The target is hemerythrin, an iron-based oxygen-binding protein, from Magelona berkeleyi. The site spans several helices and their neighboring loops, and the binder is a nanobody.

Target sequence: MPSYKCPEPYVWDCSFRTFYQQIDEDHKGLFLATFTVAAFPFSKSALKNLNAVMIQHFVNEENIMKRAEYVGFPEHKKIHDEFLAKLAGFSCPVGQGDIDFAKQWLVDHVKNIDFKYKRQL

Starting nanobody: EVQLVESGGGLVQAGDSLRLSCTASGRTSSIILMAWFRQAPGKEREFVSVINPVFDVTDYADSVRGRFSISADSAKNTVYLQMNSLKPEDTAVYYCAVQTGFYDRGTRKLEHYSHWGQGTQVTVSS

A model of the two together, with the target as the first chain:
């Protein structure tokens, strides 16, 4: 799977558009929540917020995939569950390596994994 | 450009409370973080508190933690600093500041704040 360049500044832009309004709005929030951990690495509330918005987004996205009977849903959910497990292992202060991992994962997930469902939901 | 106007400073006695306000105008959609700094006579400007107003994620200098509370009203582009249990050592000019850039681990660093208010004087008598 290719690795995509993280945007600078780290903010959602049109290259990440899936053309599903709820998903695209969720993704904007994920970029901001990830940056917020990067800005506030000592904040337990920032990390808790990132976990919460990620879980809610995965629930929303998975429900959309299920309603559409998207054939890729089981593998997509497995990827989501694996990332939530990694994120649950983060602790404050969040190290730069974990921050960089989360930033890169989100970019690559949207463009490599989420883009597979374009026009199928 | 972003413009910041502080208000609410004044003279109070030790143990009193004050609430500072800072209203942003101009290109407010560029604001990422809003913060308070303070500068006592003869001292360097120091970090007091910061908020990410979208998620209400906050941080505080140790000297004010538990006594001061930062909050935001995004509809009014306004940040507040509730200062309780004031001490003479809280005497300073209080400055509102904003970040419009994205900086890892940069919430307390003066050099990352691009726009500043003119400040409001808080004086706490013993």
């Amino acid at each position: 799977m290719p690795s995509y360049k993280c945007p600078e500044p780290y903010v959602w832009d049109c290259s990440f558009r899936t053309f599903y309004q709820q998903i695209d709005e969720d993704h904007k929030g994920l970029f901001l929540a990830t940056f917020t951990v990067a800005a506030f690495p000592f904040s337990k509330s920032a990390l808790k917020n990132l976990n919460a918005v990620m879980i809610q987004h995965f629930v929303n996205e998975e429900n959309i995939m299920k309603r559409a009977e998207y054939v890729g849903f089981p593998e997509h959910k497995k990827i989501h569950d694996e990332f939530l497990a990694k994120l649950a292992g983060f602790s404050c202060p969040v190290g730069q390596g974990d921050i960089d991992f989360a930033k890169q994962w989100l970019v690559d997930h949207v463009k490599n994994i989420d883009f597979k469902y374009k026009r199928q939901l | 450009e972003v413009q910041l106007v502080e208000s609410g400073g004044g003279l109070v006695q030790a143990g009193d409370s004050l609430r500072l306000s800072c209203t942003a105008s101009g290109r407010t959609s560029s604001i990422i973080l809003m913060a308070w700094f303070r500068q006592a006579p003869g001292k360097e400007r120091e970090f007091v508190s910061v908020i990410n107003p979208v998620f209400d994620v906050t941080d505080y200098a140790d000297s004010v933690r538990g006594r001061f509370s930062i909050s935001a009203d995004s509809a009014k582009n306004t940040v507040y600093l509730q200062m309780n249990s004031l001490k003479p050592e809280d005497t300073a000019v209080y400055y509102c500041a904003v970040q419009t850039g994205f900086y890892d681990r940069g919430t307390r660093k003066l050099e990352h704040y691009s726009h500043w208010g003119q400040g409001t004087q808080v004086t706490v008598s013993s």

However believable, all structures and binding effects here are computed, not measured. Residues are numbered sequentially along each chain, not by an antibody scheme.

What does I32L do in CDR1? It is expected to hurt. Both side chains rest on target Phe35, while binder Phe102 gains contacts and binder Asp104 leaves target Ala38. These shifts offer no clear explanation.

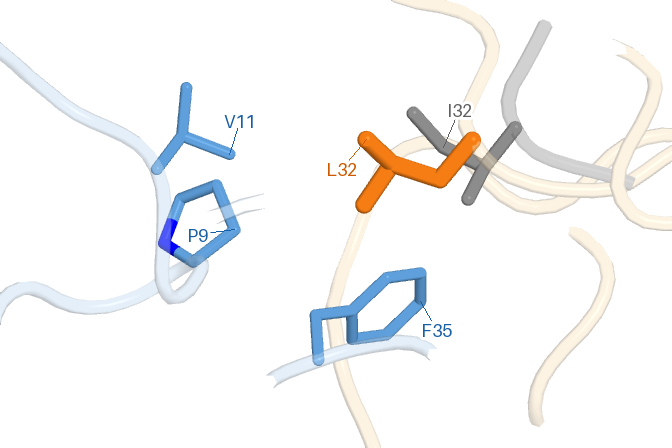
I32L by target Pro9, Val11 and Phe35, with the old side chain gray, the new orange and the target's residues blue. Each close-up shows one of several predicted models, with close polar atoms joined by dashes; the description keeps to bonds found in a majority of the models.

How does F55I fare in CDR2? This mutant is also expected to hurt. Phenylalanine covers target Leu32, Ala33 and Asn49, whereas isoleucine meets Leu32 and Thr36. Contacts shift elsewhere too, with binder Arg105 losing its hydrogen bond to target Gln96, so the cost may not be local.

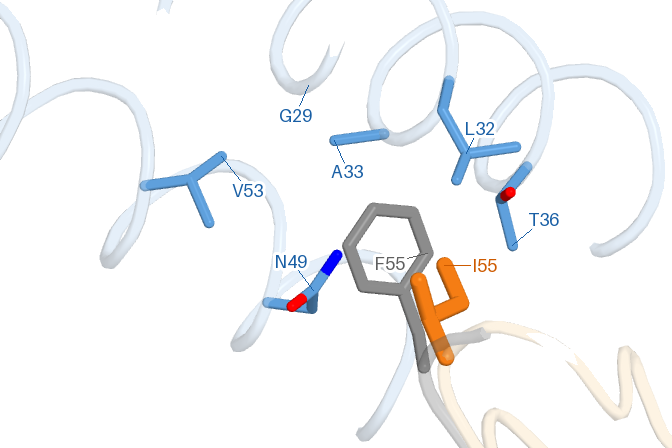
F55I by target Leu32, Ala33, Thr36 and Asn49.

What if I32L is paired with T107P in CDR3? The pair is expected to hurt badly. The original residues touch target Phe35, Ala39 and Phe40, but the mutant cannot be placed reliably. Proline may distort the loop, though it is not tested alone.

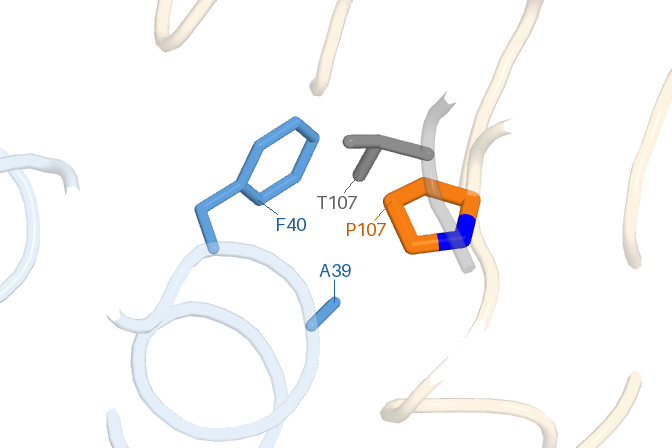
T107P by target Ala39 and Phe40.

And R105G, also in CDR3? It is expected to hurt greatly. Arginine lies against target Pro41 and hydrogen-bonds to Gln96 and the backbones of Ala38 and Val94. Glycine keeps no stable contact here, suggesting that the loop loses an anchor.

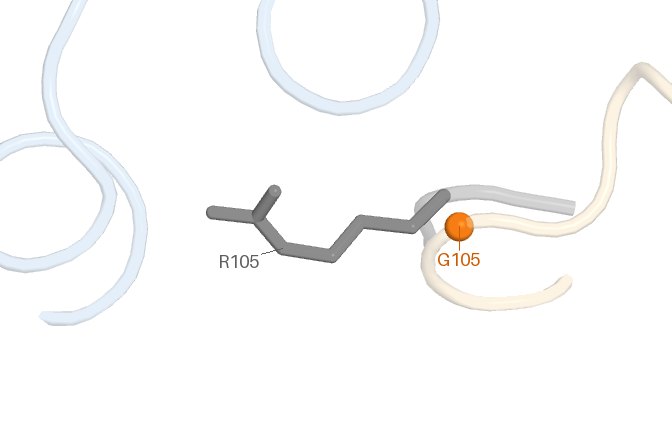
R105G, with the old binder superimposed on the new pose.

What comes of F55Y, F102L and Y103D together? They are expected to hurt severely. Binder Tyr55 adds target Thr36, but in CDR3, Leu102 only grazes target Pro9, where phenylalanine covers Pro9, Val11 and Phe35. Binder position 103 stays peripheral, and Arg105 loses most of its contacts. No single substitution can be blamed.

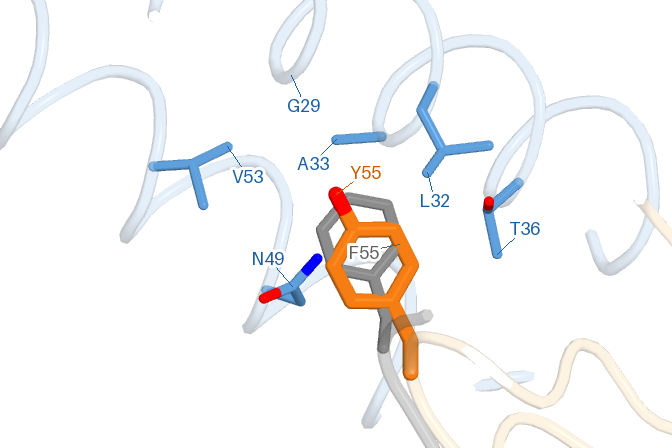
F55Y by target Leu32, Ala33, Thr36 and Asn49.

How about F55M, D59I and G106I? This trio is expected to hurt a great deal. Originally, Phe55 has its helical patch, Asp59 in CDR2 meets target Phe40, and Gly106 in CDR3 brushes target Ala39. Without a dependable model of the mutant complex, the cause stays open.

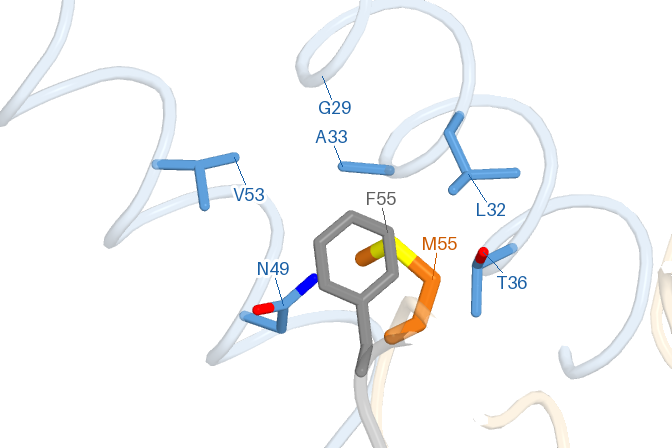
F55M overlaid on the earlier pose, by target Leu32, Ala33 and Asn49.

What does N52S do in CDR2? It is expected to hurt sharply. Serine keeps asparagine's contact with target Phe40 but loses the hydrogen bond to Thr36, probably because it is too short to reach.

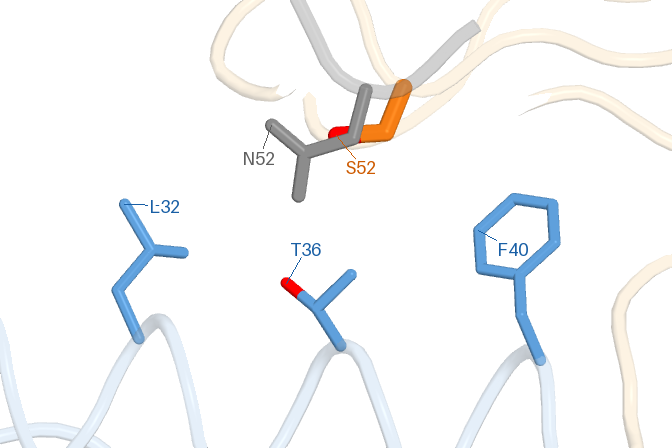
N52S by target Leu32, Thr36 and Phe40.

What happens when N52Q comes with I32L and T107V? The combination is expected to help, and it replaces the start as the working design. Binder Gln52 lies against target Leu32 and Thr36, giving up the hydrogen bond and the Phe40 contact, so reaching Thr36 may matter more than bonding to it. Binder Leu32 adds target Val11, binder Leu33 adds target Phe35, and Val107 keeps threonine's contacts with a wholly nonpolar side chain. Meanwhile, binder Phe102 leaves target Pro9, and Arg105 loses both bonds to the target's backbone. Better packing may outweigh those losses, but credit belongs to the set, especially as I32L alone is unfavorable.

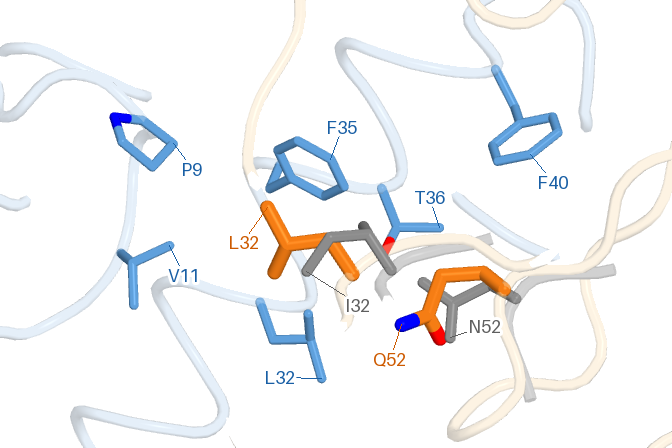
N52Q and I32L by target Val11, Leu32, Phe35 and Thr36.

What of two tyrosines, L33Y in CDR1 and V57Y in CDR2? They are expected to hurt badly, leaving no trustworthy pose. Both original residues touch target Phe40, with leucine also on Phe35 and valine on Thr36 and Ala46. The larger rings may crowd this region.

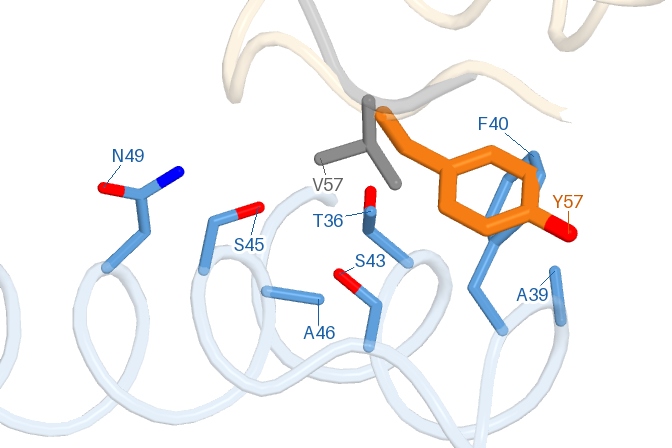
V57Y overlaid on the earlier pose, by target Thr36, Phe40 and Ala46.

How does F55I fare alongside F102D? This mutant is expected to help, and both substitutions join the working design. Binder Phe102 has no stable contact by now, whereas aspartate touches target Pro9 and Phe35, hydrogen-bonds to the Tyr10 backbone and forms a salt bridge with Lys103. A carboxylate plausibly suits these polar partners better than a loose ring does. Binder Ile55 now keeps all of phenylalanine's partners and adds target Thr36, though its own contribution is not isolated.

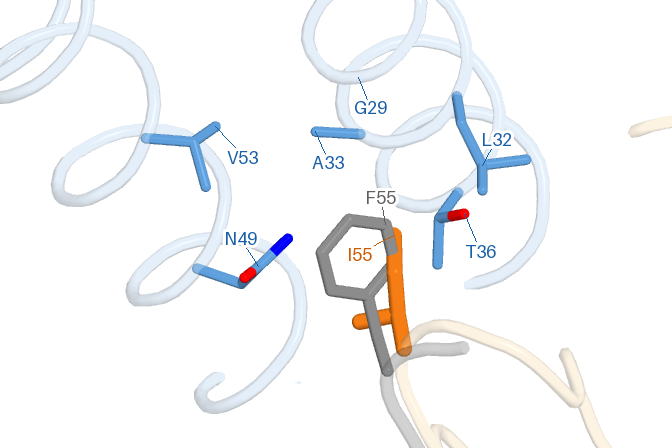
F55I by target Leu32, Ala33, Thr36 and Asn49.

What does one more carbon do in V107I? It is expected to make little difference, so valine stays. Isoleucine touches target Phe40 as well as Ala39, while binder Asp104 loses Ala39, perhaps an even trade.

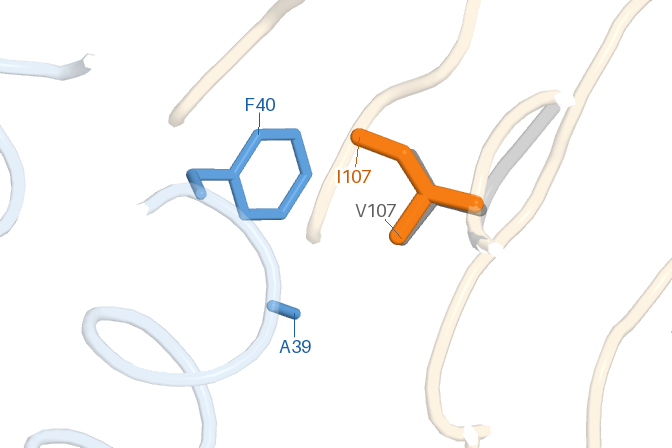
V107I by target Ala39 and Phe40.

What does R105G do in this working design? Here it is expected to help, and it is kept. Arginine retains only its bond to target Gln96. Glycine restores the backbone hydrogen bond to target Ala38, binder Asp104 trades target Ala39 for Gln96, and binder Leu32 reaches target Pro9. The reversal probably arises because arginine now has less to lose, and glycine's flexibility lets this version of the loop settle.

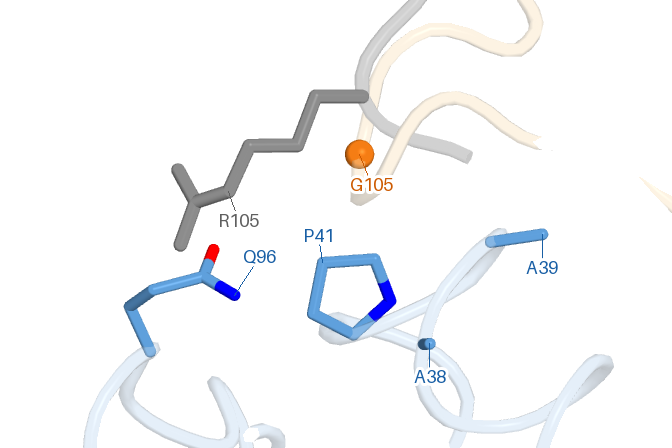
R105G by target Ala38, Ala39, Pro41 and Gln96.

What follows from I51Y and T58Y in CDR2? Together they are expected to hurt severely, and no reliable complex emerges. The original residues only skim target Phe40, so lost contacts explain little. The bulky replacements may disturb the nanobody's own structure.

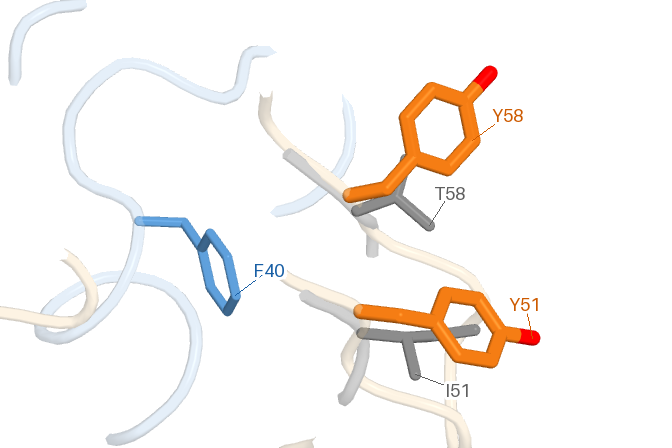
T58Y and I51Y by target Phe40.

And L33K by itself? Lysine is expected to hurt greatly, leaving the binding mode uncertain. Leucine sits against target Phe35 and Phe40, where a charged group would probably shed water without finding a partner.

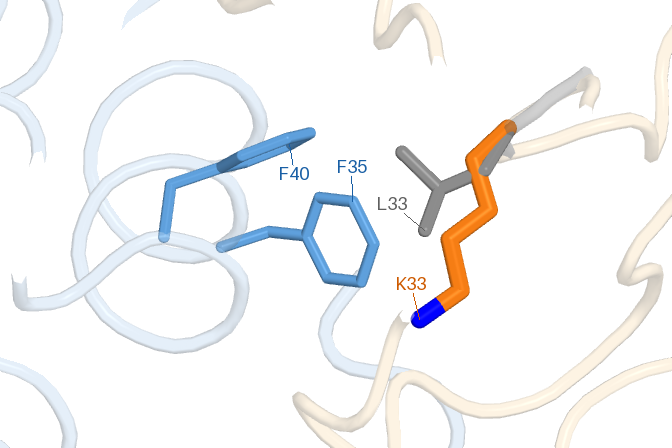
L33K overlaid on the earlier pose, by target Phe35 and Phe40.

How do V57M, D59E and G105D fare together? They are expected to hurt. Binder Met57 adds target Ser45 and Glu59 keeps target Phe40, but Asp105 loses the bond to target Ala38, and Ile55 leaves target Asn49. Extra negative charge in an already acidic CDR3 may contribute, though the substitutions cannot be separated.

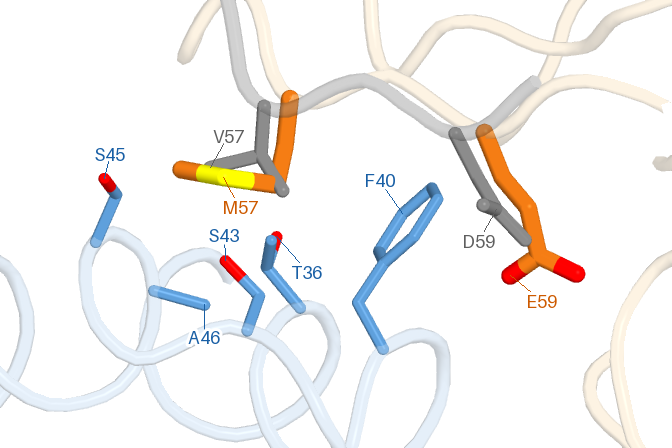
V57M and D59E by target Thr36, Phe40, Ser45 and Ala46.

What about L33S with V54A? This pair is expected to hurt badly, and the mutant has no convincing placement. Binder Leu33 covers target Phe35 and Phe40, and Val54 in CDR2 meets target Leu32, so shrinking both probably removes needed nonpolar surface.

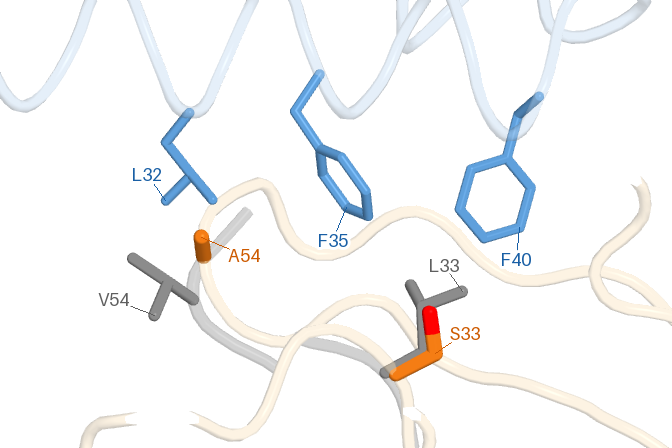
V54A and L33S overlaid on the earlier pose, by target Leu32, Phe35 and Phe40.

The best design overall carries I32L, N52Q, F55I, F102D, R105G and T107V. Its interface is modelled with confidence, and it is predicted to be far better than the start.

Final nanobody: EVQLVESGGGLVQAGDSLRLSCTASGRTSSILLMAWFRQAPGKEREFVSVIQPVIDVTDYADSVRGRFSISADSAKNTVYLQMNSLKPEDTAVYYCAVQTGDYDGGVRKLEHYSHWGQGTQVTVSS

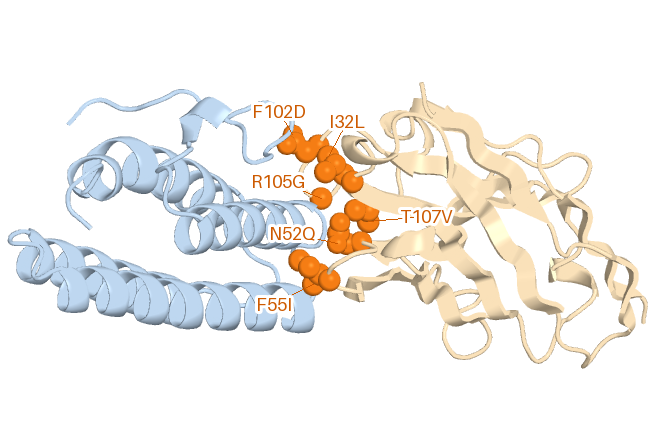
The final complex, with the target pale blue, the binder pale orange and the side chains that differ from the start as orange spheres.

What, then, does this target want? The predictions favor medium-sized nonpolar side chains over the target's Leu32, Phe35, Ala39 and Phe40. The binder supplies Leu33 against both rings, supported by Leu32, Val50, Val54, Ile55 and Val57, with valine or isoleucine at 107. At binder position 52, they favor a side chain long enough to reach target Thr36.

For the rest of CDR3, they favor polar contacts: Asp102 at the target's Tyr10 backbone, Asp104 at target Gln96 and Lys103, and Gly105 bonded to the backbone of target Ala38. They disfavor lysine at binder position 33, as well as combinations that shrink 33 and 54, put tyrosines at 33 and 57 or at 51 and 58, or include proline at 107. These preferences depend on context, since I32L, F55I and R105G are each expected to hurt the starting nanobody, yet all belong to the best predicted design.